# Side-chain replacements in a minibinder against a cyanobacterial protein

The target is an antibiotic biosynthesis monooxygenase domain protein from Cyanobacteriota.

Target sequence: MVNTKIRVLARVVAHPGKEEKLKALLLEIVEATRKEPGCITYELLQSPAIPTEFAFVAEWESEQAWRVHLDSAHIQQAFLEGEELFASPPDIRHYVLLA

Starting binder sequence: RTIEEVEQAIKDAYELSGEVMNDYHRQAFVIRKKIRAAEARGGGAEEEIRRLKEEVRVLKANYKATHARILERIARLNAELRRLKAAAQ

Predicted structure:
């Protein structure tokens, strides 16, 4: 199972009034992440009903590629920059596709 | 040590990095919540806010140091893995 593809779902919520700053930060993450080795897809979603709620939906070639991404300088910096913007700790989960 | 043992050690180090990162964020979030509550109370909380901000600063510095050490270990393990794979050719 050296190269089992994974799907990642992440929920990121802004404090009220911080939606635009958080969106800008998250869009920078998308741009950089799509260039990383092993990133198959990387999408950012925003809830139309709850504008403070964002989600990443991603596919990676392997769990290892995803873990390298989490430890990358740009993700580490983004998490630190976003600390004042997050209403709750980001909820990041990974899965193997079953169907 | 074998190639498989080094590969497992690399995987374990990345998992530890994730655990350390998650633990930092959970702890920092709790402290920042206390800071926001103290700010909302207004005057008379300045010393509490200063103490809590220092606590977050120390927590963040410790996290950065720990994360850097884990990344250094991963780099050494990757170099070892390259050497073992070259020797096995």

Every structure and outcome here is a computed prediction, and none rests on measured binding.

## 1. M21F

True or false: M21F is predicted to bind better than the starting sequence, the initial baseline.

True, it is expected to outperform it. On the binder's first helix, both methionine and phenylalanine rest against target F79, and binder K64 gains a contact with target L80. A rigid aromatic ring probably fills this hydrophobic site better than a flexible chain. M21F joins the baseline.

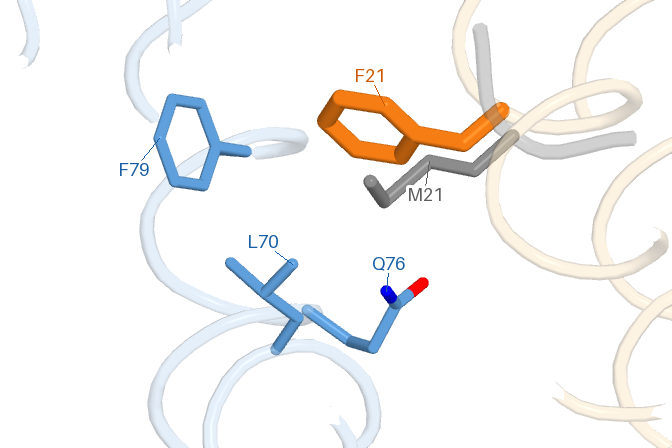
M21F beside target L70, Q76 and F79, with the old side chain gray, the new one orange and target residues blue. Throughout, dashed lines are the polar contacts of just the one model drawn; the description keeps to bonds found in a majority of the models.

## 2. S17N

Is S17N a predicted improvement over the baseline?

No, it is a large step backward. Binder S17, on the first helix, hydrogen-bonds to target D71, whereas the asparagine design has no reliably modelled position on the target. Asparagine can also donate hydrogen bonds, so the site may require serine's compact hydroxyl in particular. S17 stays.

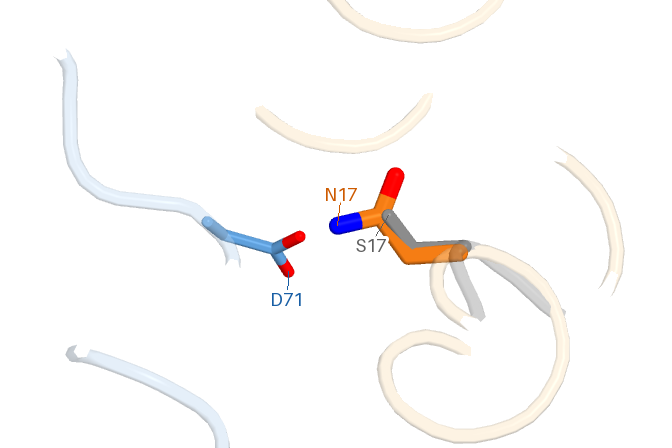
S17N near target D71, with the variant overlaid on the baseline pose.

## 3. Y63Q and H67R

A quick check on Y63Q with H67R: gain, loss or wash?

A large predicted loss. On the binder's second helix, Y63 hydrogen-bonds to target Q76 and leans on target L80, while H67 hydrogen-bonds to target D71 and lies against Q76. With both rings replaced, the binder's placement becomes uncertain. Flexible side chains may hold these polar groups less precisely, but neither replacement can be blamed individually. Both are dropped.

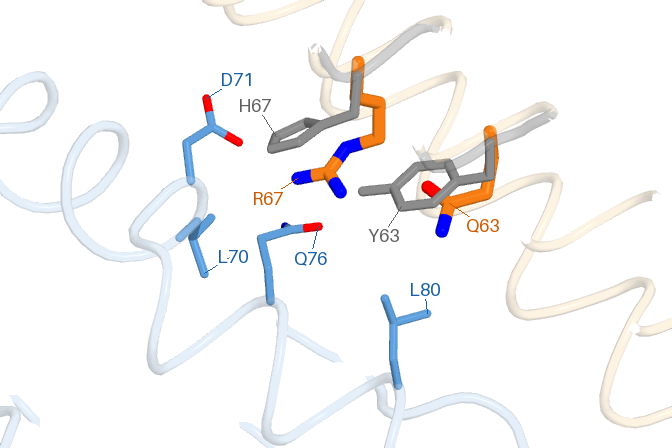
Y63Q and H67R overlaid on the baseline pose, near target L70, D71, Q76 and L80.

## 4. H25K and L71Y

Suppose you are deciding whether to order a design with H25K and L71Y. Should you expect better or worse binding than the baseline?

Far worse, by prediction. Binder H25, on the first helix, only grazes target F79 and E83, and binder L71, on the second, sits against target D71. No dependable complex emerges after the change. Lysine's charge may be unwelcome beside F79, or tyrosine may be too bulky, and this design cannot separate the two. Neither is kept.

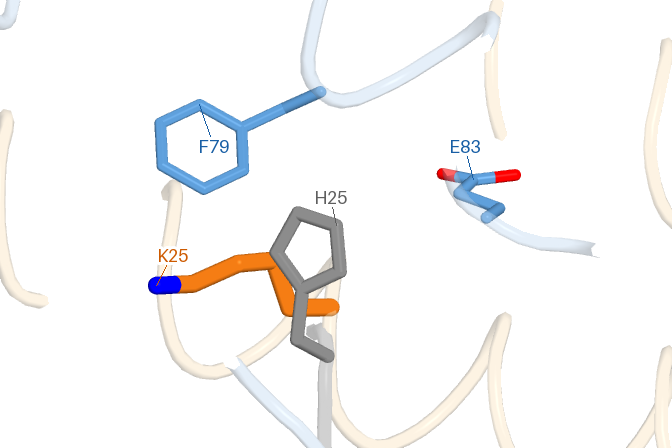
H25K beside target F79 and E83.

## 5. R32N

Is predicted binding preserved, improved or reduced following R32N?

Reduced. From the binder's first helix, R32 lies along target E83 and E84 and forms salt bridges with them. Asparagine merely brushes E83, and binder K64 loses its contact with target L80. The short, neutral amide seems unable to engage the acidic pair. The baseline retains R32.

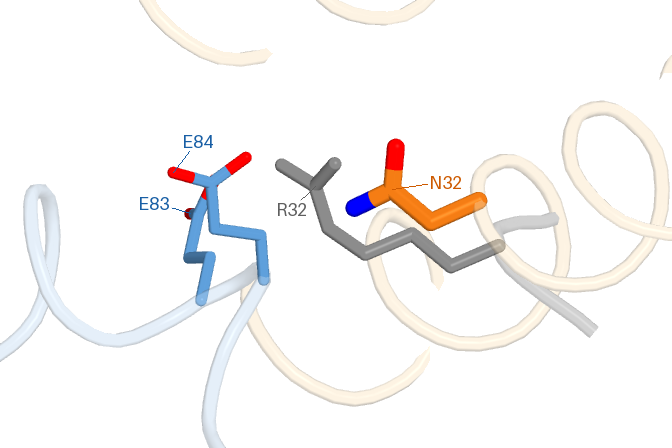
R32N beside target E83 and E84.

## 6. E7K

True or false: E7K would outperform the baseline in modelled binding.

False, the two roughly tie. Binder E7, early in the first helix, makes only glancing contact with target M1, and lysine finds no lasting partner. The position is probably too peripheral for a charge reversal to matter. E7 remains.

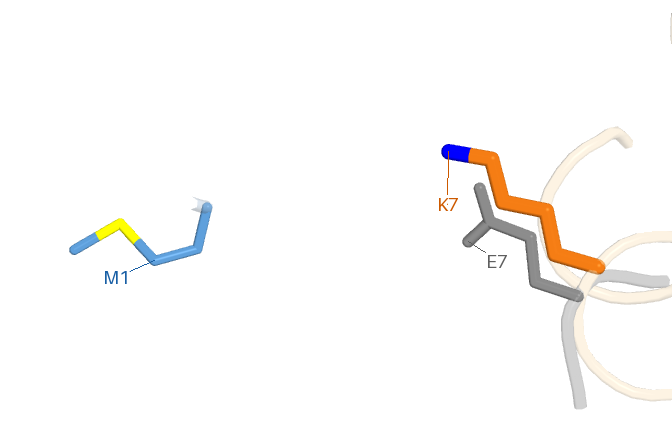
E7K near target M1.

## 7. Y24K

Does Y24K improve on the baseline's predicted binding?

No, it falls far behind. Binder Y24, on the first helix, nestles against target L80 and E83 and hydrogen-bonds to E83. Lysine might seem a natural partner for that glutamate, yet the design yields no trustworthy binding arrangement. A positive charge apparently cannot substitute for a ring that covers the leucine while presenting a hydroxyl. Y24 is retained.

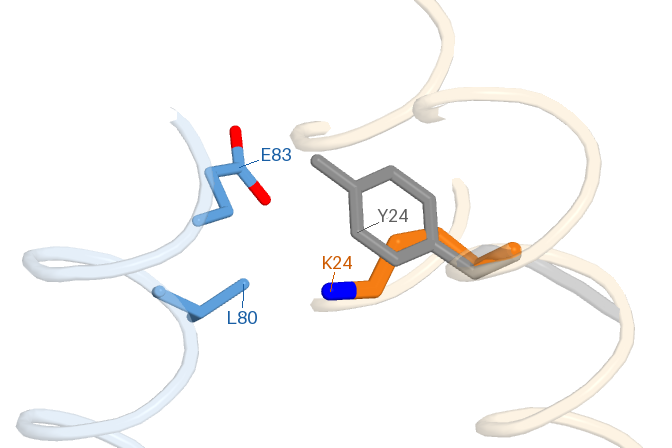
Y24K superimposed on the baseline pose, with target L80 and E83.

## 8. S17A

Is S17A a gain, a loss or a wash?

A heavy loss is predicted. Alanine removes the hydroxyl through which binder S17 bonds to target D71, and the binder no longer docks convincingly. Since the smaller alanine and the larger asparagine both fare badly, this position likely needs a hydrogen-bond donor of just serine's reach. The baseline is unchanged.

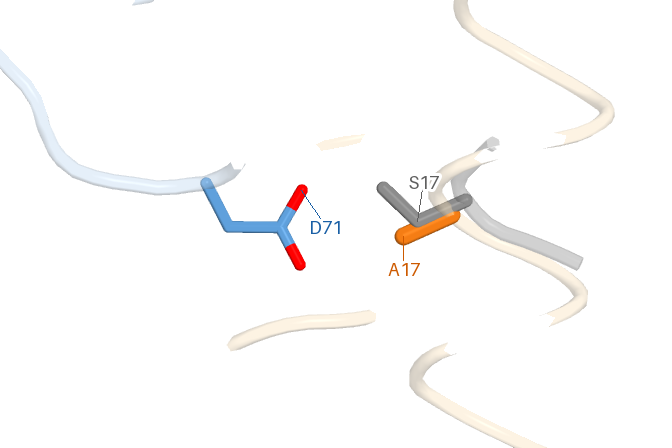
S17A beside target D71.

## 9. K60A

If you ordered the K60A design, would you expect it to bind better or worse than the baseline?

Worse, as predicted binding drops sharply. Binder K60 reaches from the second helix to form a salt bridge with target E83. Alanine has neither the length nor the charge to do so, which plausibly explains why the modelled complex becomes unreliable. K60 stays.

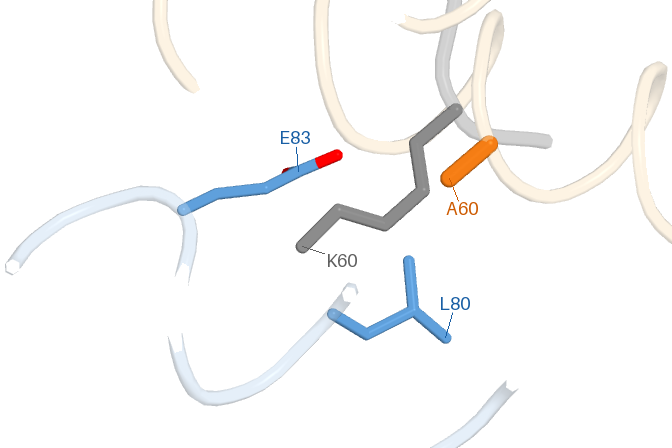
K60A beside target L80 and E83.

## 10. H67S

Does H67S preserve, improve or reduce computed binding?

It reduces it greatly. Binder H67 hydrogen-bonds to target D71 while resting on target Q76, and with serine the binding geometry is left in doubt. Although serine suits D71 from binder position 17, it is probably too short from here, and it offers Q76 no ring. The replacement is discarded.

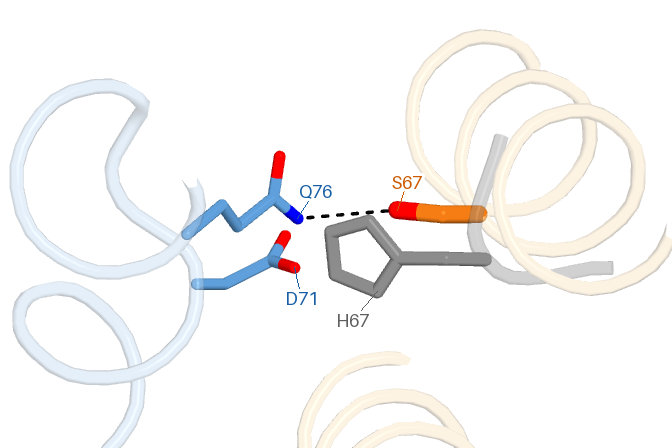
H67S beside target D71 and Q76.

## 11. R32H

True or false: R32H is expected to bind the target better than the baseline does.

True, it comes out ahead. Binder H32 gives up arginine's salt bridges but still lies against target E83 and E84, and it hydrogen-bonds to E83. Asparagine loses that close contact, so a snug fit with a hydrogen bond may count for more here than charge. The contacts do not fully explain the advantage over arginine. R32H enters the baseline.

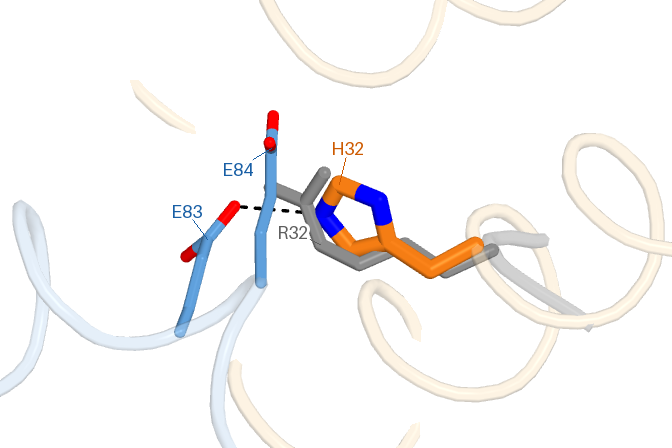
R32H beside target E83 and E84.

## 12. A28L and H32Q

Is A28L with H32Q an improvement over the baseline?

No, it is predicted to be a major setback. On the binder's first helix, L28 presses against target E83, which alanine only skims. Binder Q32, however, loses histidine's hydrogen bond and hardly meets target E83 or E84. Contacts also vanish between binder H25 and target P90, and between binder Y63 and target L80. Leucine may nudge the helices away, or glutamine may share asparagine's poor fit. Neither is carried forward.

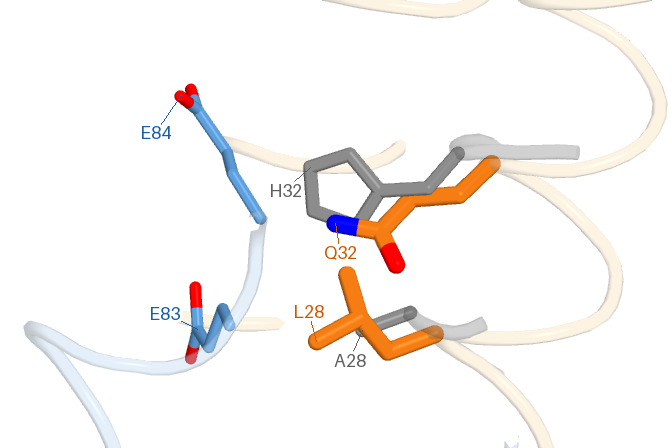
A28L and H32Q beside target E83 and E84.

## 13. Y24W

A quick check on Y24W: predicted gain, loss or wash?

A large loss. At binder position 24, tryptophan keeps the contacts with target L80 and E83 and adds target F79, while binder A28 settles against E83. Tyrosine's hydrogen bond to E83 is gone, however. Together with Y24K, this suggests that the site needs both the ring and its hydroxyl, and that extra contact does not compensate. Y24 stays.

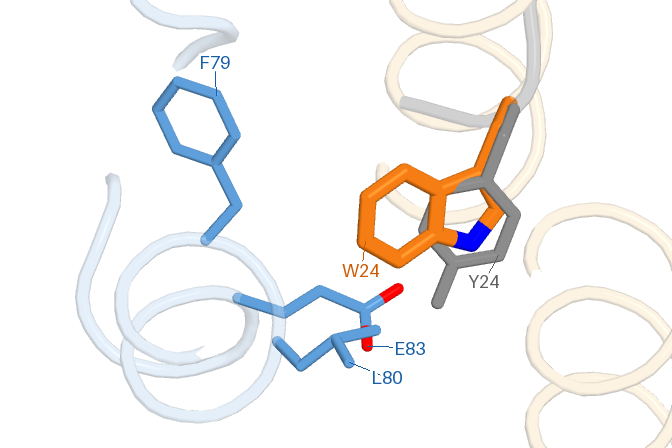
Y24W among target F79, L80 and E83.

## 14. H32R and K64F

You are considering an order for H32R with K64F. Is its predicted binding better or worse than the baseline's?

Much worse. The replacements remove binder H32 from target E83 and E84, and binder K64, on the second helix, from target L80. The resulting complex is too uncertain to reveal new contacts. Arginine already trails histidine in design 11, and a rigid phenylalanine may also fit poorly where lysine can bend, though its own effect is not isolated. Both are set aside.

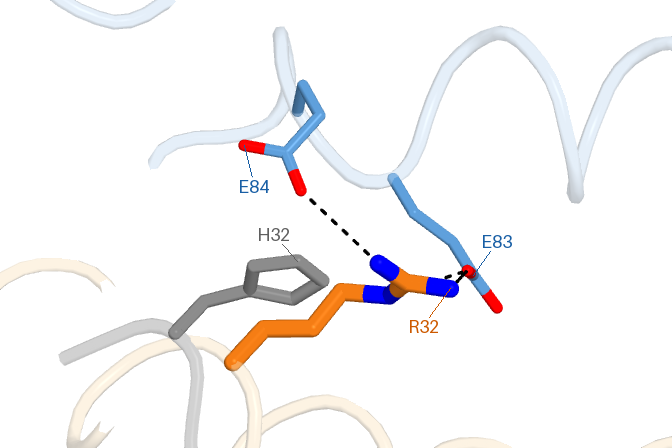
H32R beside target E83 and E84.

## 15. Y63T and L71R

Is modelled binding preserved, improved or reduced following Y63T and L71R?

Severely reduced, with no credible docking. In the baseline, binder Y63 hydrogen-bonds to target Q76 and touches target L80, while binder L71 meets target D71. Threonine probably lacks tyrosine's reach, and any attraction between arginine and D71 fails to rescue the design. Either replacement could be responsible, and neither is kept.

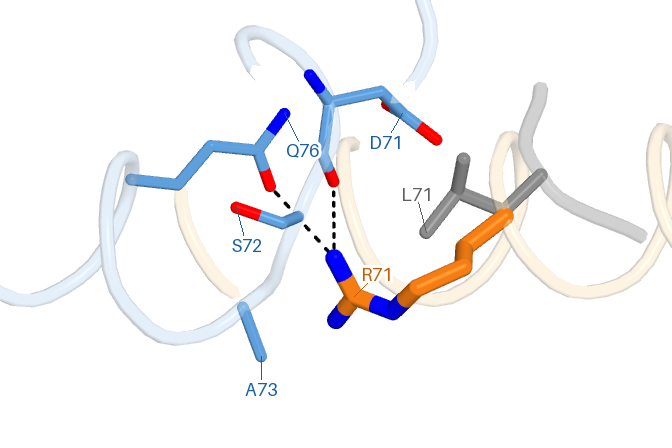
L71R near target D71, S72, A73 and Q76.

## 16. R26Q and K33E

True or false: R26Q with K33E would outperform the baseline in predicted binding.

True, and by a wide margin. Neither R26 nor K33, on the binder's first helix, has a consistent target partner. Now binder Q26 rests on target P89 and binder E33 hydrogen-bonds to target H15, both partners lying in loops. Binder F21 also reaches target I92, and binder H67 adds packing against target D71, which binder Y14 leaves. The new loop contacts may anchor the helix, and shedding positive charge may help, but the credit belongs to the pair. Both are kept.

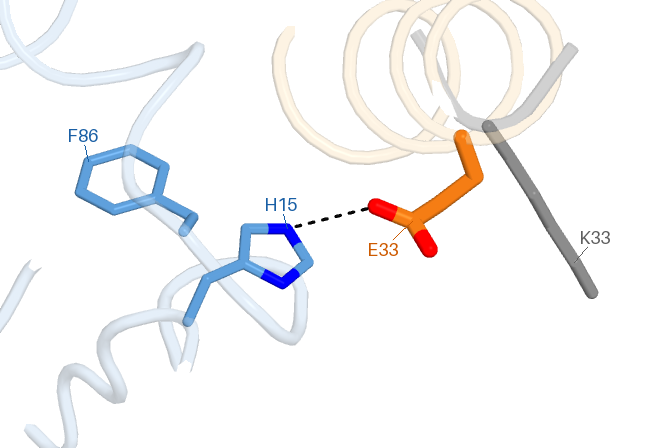
K33E beside target H15 and F86.

## What this target wants from a binder

The best design carries M21F, R26Q, R32H and K33E, and is predicted to bind far better than the start.

Its sequence: RTIEEVEQAIKDAYELSGEVFNDYHQQAFVIHEKIRAAEARGGGAEEEIRRLKEEVRVLKANYKATHARILERIARLNAELRRLKAAAQ

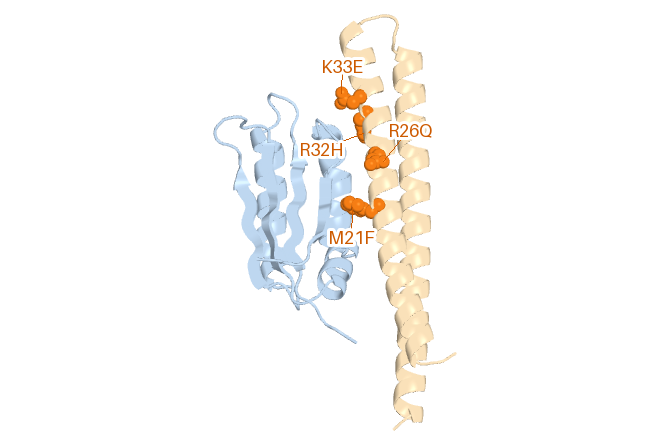
The whole final complex, with the target pale blue, the binder pale orange and side chains that differ from the start as orange spheres.

The predictions favor an aromatic center surrounded by precisely placed polar groups. Binder position 21 prefers phenylalanine to methionine, fitting among target L70, Q76, F79 and I92. Target E83 is best served by the binder's tyrosine at 24, lysine at 60 and histidine at 32. Target D71 favors the binder's small hydroxyl at 17 and histidine at 67.

On the evidence of paired replacements only, the predictions also favor keeping binder Y63 against target Q76 and binder L71 against target D71, and meeting the target's loops with glutamine at 26 and glutamate at 33.

They disfavor removing the hydrogen bonds at binder positions 17, 24 and 67, deleting the salt bridge at 60, or placing an amide at 32. Around this target's acidic residues, added bulk or positive charge appears to be a poor substitute for a well-placed hydrogen bond.